How do you hold on to a surface that is part grease and part charge? At this site, helices present a tryptophan and several aliphatic side chains, while neighboring loops carry acids, bases and serines. A binder has to cover the first kind of chemistry without leaving the second stripped of water and short of partners.

The target is a winged helix family two-component transcriptional regulator from Odoribacter, possibly just one domain of it: MTTIHLLYVDDEENWLNAVGQILQTGEFVVDTATDGEMALQKMAEQRYDMILLDVRLKEENGWELVRRFKQVQREVAVVLFTSDYEVERLTDVFGVGVEDYLEKSSDIGILANRLKALHYRFVKSREQQECYRIASEVFFRVNAGILVVKGKERYLKSNEACLLKLLCRKMGTVVKIEELYAGIWGKAILFDSKDKALRNLVSELRKTLEGTGLEIRNKRFAGYCLKGE

The starting binder is a nanobody, numbered sequentially along its chain: QVQLQESGGGLVQAGGSLRLSCAASGRIGSNILMGWFRQAPGTEREFVAAITFSSGTEYYADSVKGRFTISIDKAKNTVYLQMNSLKPEDTAVYYCAAFSFSSRSEPSIYWGQGTQVTVSS

A model of the two together, with the target as the first chain:
Amino acid sequence: MTTIHLLYVDDEENWLNAVGQILQTGEFVVDTATDGEMALQKMAEQRYDMILLDVRLKEENGWELVRRFKQVQREVAVVLFTSDYEVERLTDVFGVGVEDYLEKSSDIGILANRLKALHYRFVKSREQQECYRIASEVFFRVNAGILVVKGKERYLKSNEACLLKLLCRKMGTVVKIEELYAGIWGKAILFDSKDKALRNLVSELRKTLEGTGLEIRNKRFAGYCLKGE
Amino acid sequence: QVQLQESGGGLVQAGGSLRLSCAASGRIGSNILMGWFRQAPGTEREFVAAITFSSGTEYYADSVKGRFTISIDKAKNTVYLQMNSLKPEDTAVYYCAAFSFSSRSEPSIYWGQGTQVTVSS
């Protein structure tokens, strides 16, 4: 059973408290915030899987708030929660990074099930669409394990794709050896240092990156960083 | 407007039982959730139990699950809370609540005046 960390944002305090407690069903851990600043403060303290946001916050531009949420946590799913039917017809909702909307309902169990289904879909959709432009003519399609160099596809082995993903997420900064190893293999090696397996993998990825202008720089005893032009 | 009137509170020994009633008057729609919250001195109001009018779906706080039972009489617009195996920790003012899901600028929650439940050890 997967626990979903939910941040519920609504300026109607009694409503927020009551509905938030009802949503707490053992599959959700629910935090609440009465305004955007409180929400951002809580997001600085922990990561959330989803934000449930009332569309009509009295003193804030809800669309700008969604952009701020995504700046703090790019992968967070933002879902609008509304009693206003006209919001369903706003095509620009998805243009600001809102994943979906849910109508307020007296059947909280159905609402909870809808949130769980949306969470699964948002996670799956982001994995399918993850793509990095890492140089002017170099694109990395993470889920497919394909590097596109000047329009030509280069196939990455599973571990090469994982390594490149980790480096792309922190491009220009050092990724620690421990972080790289954990992200690629997920467990400790019983023999040999973690460096040997990682060094071999970096050597293979460097060959795959030939002609791209990208460079994997070794920062001895610290990790690796991906640099480009 | 909806008005809520609680009854059934009182003093009871630990391990005892009480049954709270909440009668709703005024315009009660079919898309309404009713239930109970409680507040002990120096604490925030906390959820106890709720029931959906349309589906009869019941919701319980973990602290009361298995001990409390919520039910509804639609004909009387009345919600009941059967409280069994009461503990001193259950001592609080119990408030009936009705959640309105209107798209208009009505209050989203209607509250009763509260009824005191005291559980002595």

All structures and outcomes here are computed, and none has been checked by experiment. Each trial mutates the current lead, initially this nanobody, and is judged against it.

The first trial is L33R/S55D. The binder's Leu33, in CDR1, rests against target Ser106, and its Ser55, in CDR2, hydrogen bonds to target Asp107. The predicted consequence is weakened binding, with no reliable pose. An aspartate facing Asp107 could be repelled, and arginine may be awkward at a packed position, but the pair cannot separate these effects.

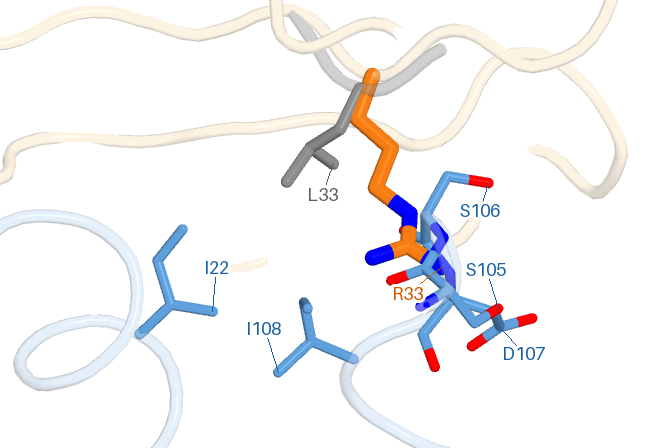
L33R is overlaid near target Ile22, Ser106 and Ile108, with the old side chain gray, the new one orange and target residues blue. Dashes in these pictures mark polar contacts in a single prediction; some don't hold up in repeat predictions, and the text doesn't count them.

Next comes I32S/F99S. Ile32 in CDR1 only grazes target Ser106, whereas Phe99 in CDR3 covers target Trp15, Ala18 and Val19. When both serines are introduced, the modelled complex is weaker and its geometry uncertain. A small polar group at 99 probably leaves that oily patch uncovered, though position 32 may contribute.

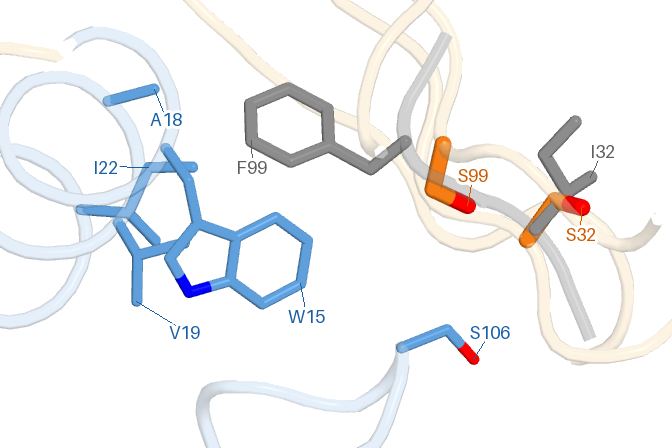
I32S/F99S is overlaid beside target Trp15, Ala18, Val19 and Ser106.

S100L/S102I enlarges two CDR3 serines that brush target Trp15 and Ser83, respectively. The variant's predicted affinity is lower than the current lead's. No dependable pose emerges, and such faint original contacts do little to explain why.

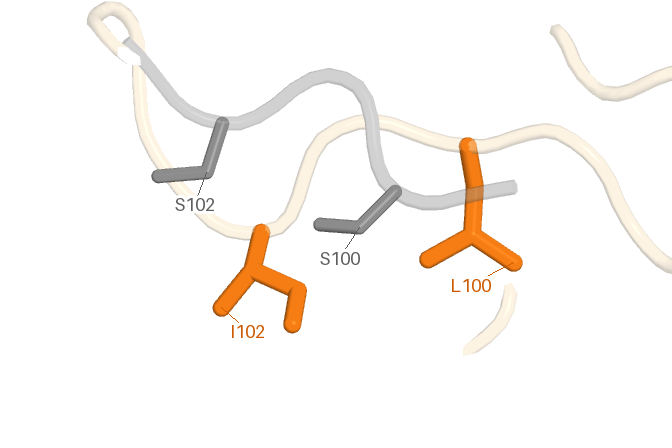
S100L/S102I is shown with no target residue close enough to draw.

T57N alters a CDR2 threonine at the fringe of target Asp107. Predicted binding with T57N worsens, and the nanobody has no convincing placement. The contacts offer no clear reason.

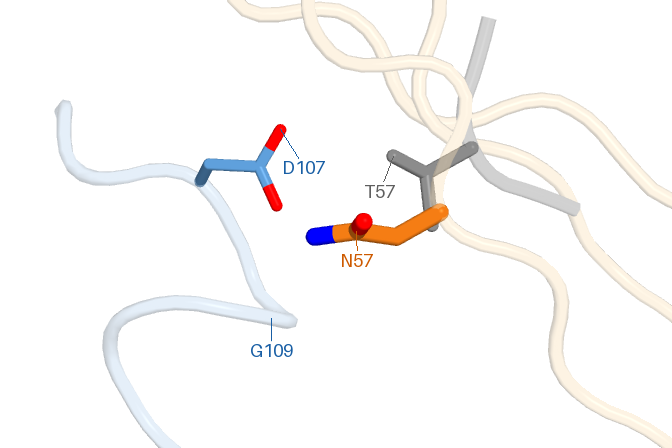
T57N appears beside target Asp107 and Gly109.

S108K/I109V changes two CDR3 neighbors: Ser108 skims target Trp15, and Ile109 packs against target Asn14 and Trp15. Here the pair lowers predicted binding and leaves the pose unresolved. Valine may offer the tryptophan too little surface, or lysine may crowd it.

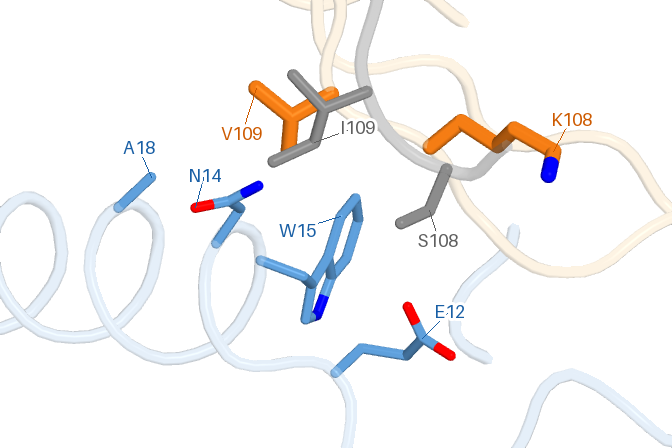
S108K/I109V is shown with target Glu12, Asn14, Trp15 and Ala18.

F99L/I109P replaces the binder's phenylalanine over target Trp15, Ala18 and Val19, along with its isoleucine against target Asn14 and Trp15. The computed consequence is weakened binding, again without a trustworthy pose. Two contacts with Trp15 change at once, and proline also removes a backbone NH and restricts the loop, so leucine cannot be judged alone.

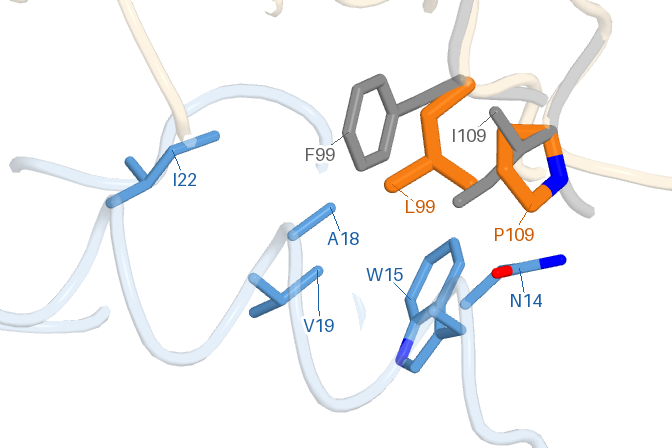
F99L/I109P is overlaid near target Asn14, Trp15, Ala18 and Val19.

In I32Q/E106R, the binder gives up Ile32, lightly touching target Ser106, and CDR3's Glu106, which has no lasting target contact. With these mutations, the predicted complex is tighter, and it becomes the current lead. The binder's Arg106 packs against target Glu12 and forms a salt bridge with it. Gln32 finds no steady partner, and the bond from binder Ser55 to target Asp107 disappears. Swapping a negative charge for a positive one beside an acidic loop is the likeliest benefit, although the mutations arrive together.

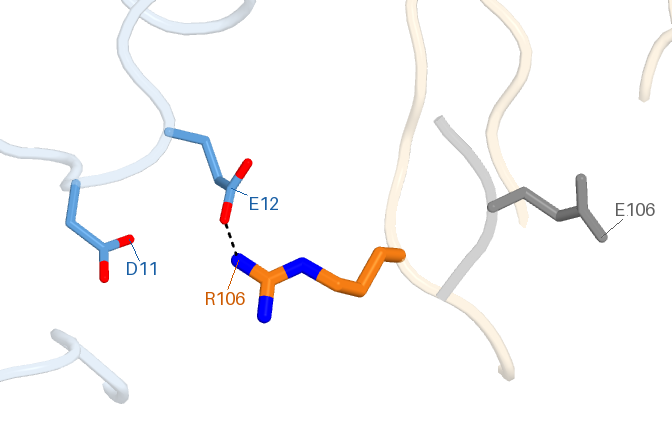
E106R is shown in an overlay with target Asp11 and Glu12.

T57N now returns in this background, where the binder's Thr57 has no persistent contact. The variant's affinity is computed to be about the same, and the current lead stays. Asn57 just reaches target Asp107 and Gly109. Given its earlier result, this mutation's effect seems to depend on the rest of the interface.

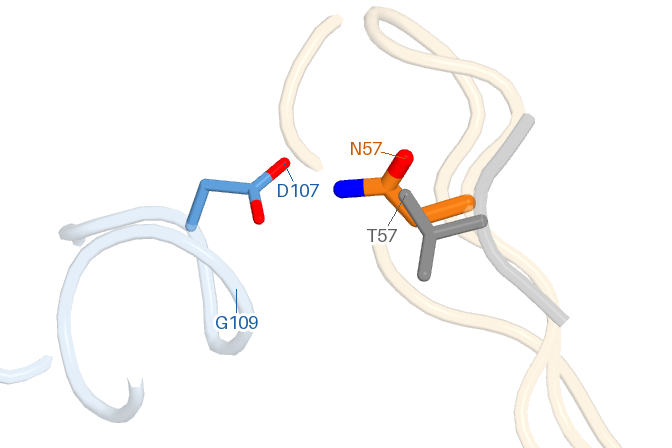
T57N is drawn next to target Asp107 and Gly109.

S100D/S102G revisits the CDR3 serines, of which Ser100 now holds no steady contact and Ser102 grazes target Ser105. Predicted binding improves, and both mutations are carried forward. Asp100 only brushes target Trp15, and Gly102 makes no regular contact, so direct interactions hardly account for the gain. Aspartate and glycine both suit turns and may let the loop adopt a shape that leucine and isoleucine did not favor.

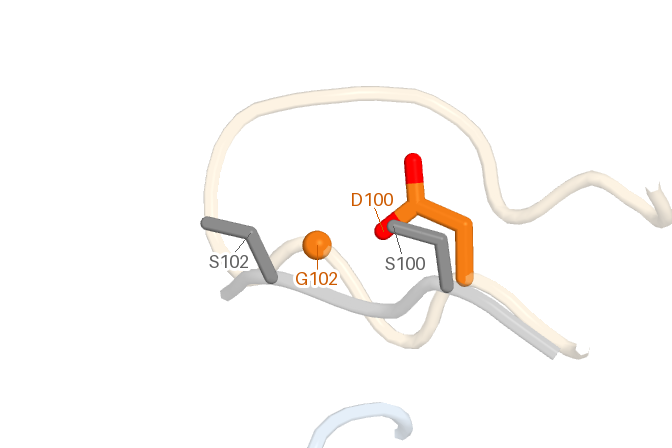
S100D/S102G is shown without target residues, as none lies close enough.

N31T/R104W pairs a mutation of CDR1's Asn31, just touching target Ser105, with one of CDR3's Arg104, which has no stable partner. Here the mutations lower predicted binding sharply. Neither new side chain engages the target consistently, though binder Ser54 gains a hydrogen bond to target Asp107. The contacts leave so large a loss unexplained.

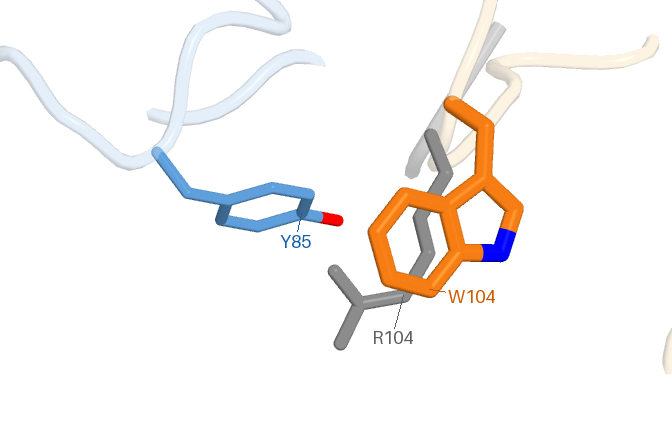
R104W is shown near target Tyr85.

F101L acts on a CDR3 ring that nestles among target Trp15, Lys104, Ser105 and Ile108. The predicted consequence is greatly weakened binding. Leucine keeps only Trp15, and the binder's Tyr59 also stops packing against target Ile108. Hydrophobicity alone is apparently not enough: phenylalanine's broad face seems to span the gap between the target's helix and loop.

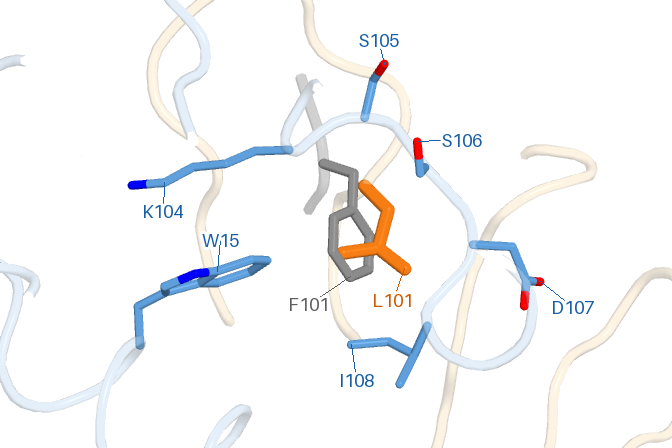
F101L is shown among target Trp15, Lys104, Ser105 and Ile108.

L33K replaces the binder leucine that now leans on target Ile108. When lysine is introduced, the modelled complex is far weaker, with no credible pose. Burying a charge against a hydrocarbon side chain is costly, which could also explain the earlier result with arginine here.

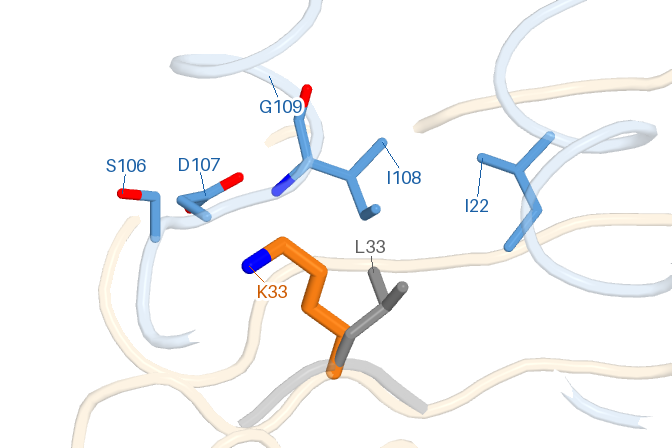
L33K is overlaid near target Ile22, Ser106 and Ile108.

Y59D/R104K combines a CDR2 and a CDR3 mutation. The binder's Tyr59 packs against target Ile22 and Ile108 and hydrogen bonds to target Asp107 and the backbone of target Gly109, while its Arg104 has no steady contact. The variant's expected affinity is much lower, and no pose is well supported. Losing the ring and placing an acid near Asp107 looks the more damaging change, but both variants that replace Arg104 fare badly, so lysine may share the blame.

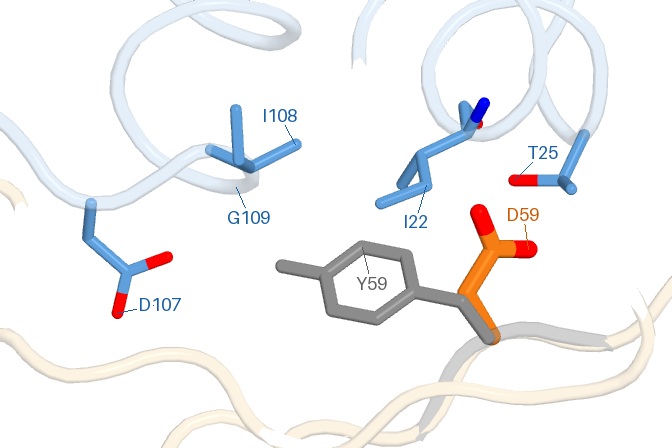
Y59D is overlaid beside target Ile22, Asp107, Ile108 and Gly109.

S103H swaps a CDR3 serine that makes no sustained target contact. Predicted binding holds roughly level, and the mutation is not kept. His103 hydrogen bonds to target Asp84, and the backbone of binder Asn31 gains a bond to target Ser106. Such bonds may do little more than replace those made with water.

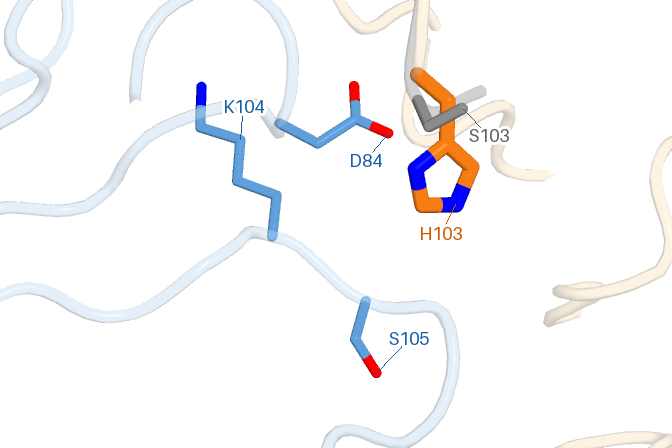
S103H is shown with target Asp84, Lys104 and Ser105.

F99M exchanges the binder ring lying across target Trp15, Ala18, Val19 and Ile22. Here methionine raises predicted binding and joins the current lead. It touches only Trp15 and Ile22, but binder Asn31 now hydrogen bonds to target Ser106 and to the backbones of target Lys104 and Ser106. A flexible, unbranched hydrophobe may preserve the essential packing while letting CDR1 settle, something polar serine or branched leucine might not manage.

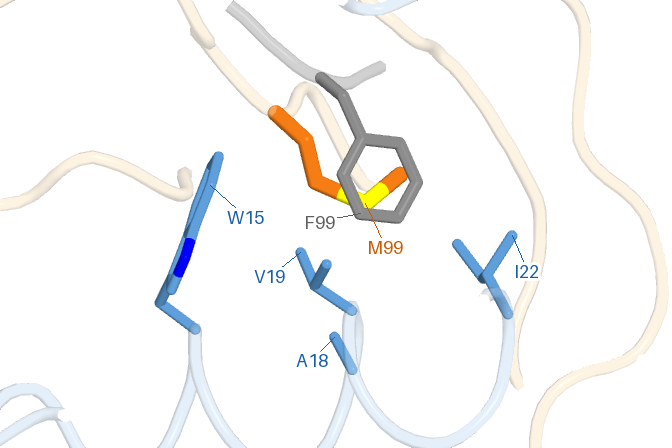
F99M is shown against target Trp15, Ala18, Val19 and Ile22.

L33T/F101Y makes two binder positions more polar. Leu33 contacts target Ile22 and Ile108, and Phe101 contacts target Trp15, Val19, Ile108 and the stretch from Lys104 to Ser106. The computed consequence is severely weakened binding. Thr33 bonds to the backbone of target Ser106 but loses Ile22, while Tyr101 loses Val19 and Ile108. Binder Ser54 gains a bond to target Asp107, but Asn31 loses its new hydrogen bonds. Either hydroxyl could be disturbing a closely fitted nonpolar region.

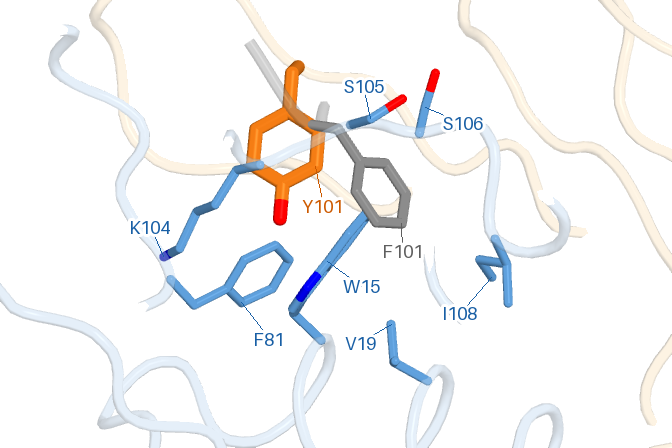
F101Y is shown among target Trp15, Val19, Lys104, Ser106 and Ile108.

Q32I restores the original CDR1 residue, replacing a glutamine whose backbone hydrogen bonds to target Ser106. With isoleucine back, the predicted complex is tighter, and the mutation is kept. Ile32 only grazes Ser106, so contacts do not explain the gain; it may support the loop's shape. This also suggests that Arg106 drove the improvement from I32Q/E106R.

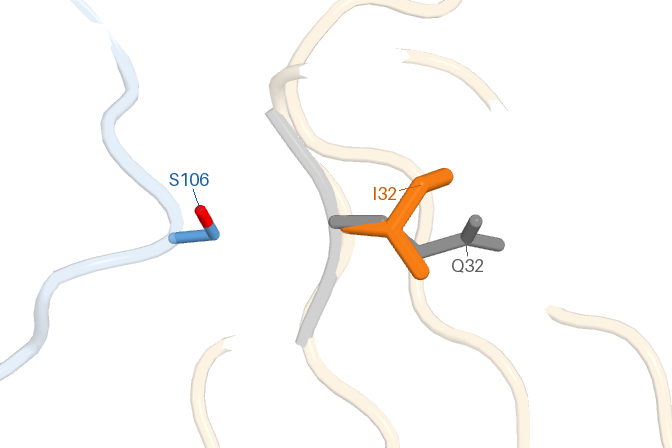
Q32I is shown beside target Ser106.

That variant is the best overall, carrying F99M/S100D/S102G/E106R, with a confidently modelled interface and far better predicted binding than the start: QVQLQESGGGLVQAGGSLRLSCAASGRIGSNILMGWFRQAPGTEREFVAAITFSSGTEYYADSVKGRFTISIDKAKNTVYLQMNSLKPEDTAVYYCAAMDFGSRSRPSIYWGQGTQVTVSS

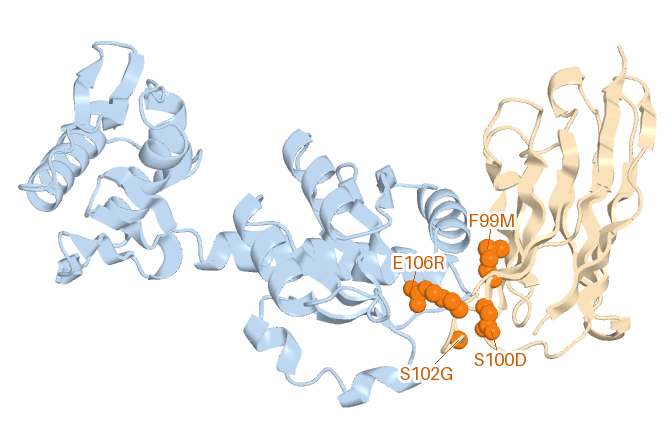
The final complex shows the target in pale blue, the binder in pale orange and side chains that differ from the start as orange spheres.

The predictions favor nonpolar cover for the target's Trp15, Val19, Ile22 and Ile108. On the binder, that means flexible methionine at 99, phenylalanine at 101, leucine at 33 and isoleucine at 109. Framework Phe37 and Phe47 extend the cover over the target helix bearing Ala18, Gln21 and Ile22, while Tyr59 both packs against target Ile108 and bonds to target Asp107.

Around that center, they favor matched polar groups. The binder's Arg106 ends up forming salt bridges with target Asp10, Asp11 and Glu12, despite the like charge of target Arg56 nearby. Binder Asn31 and Thr52 hydrogen bond to target Ser106, binder Ser108 to target Glu12 and Arg56, and binder Arg104 lies against target Tyr85. The models also prefer aspartate and glycine, as a pair, at binder positions 100 and 102, and isoleucine at 32.

They argue against charge at binder position 33 and a smaller side chain at 101. More tentatively, since the evidence comes from paired mutations, they disfavor acids facing target Asp107, bulky hydrophobes at binder positions 100 and 102, and trading nonpolar packing for an extra hydrogen bond.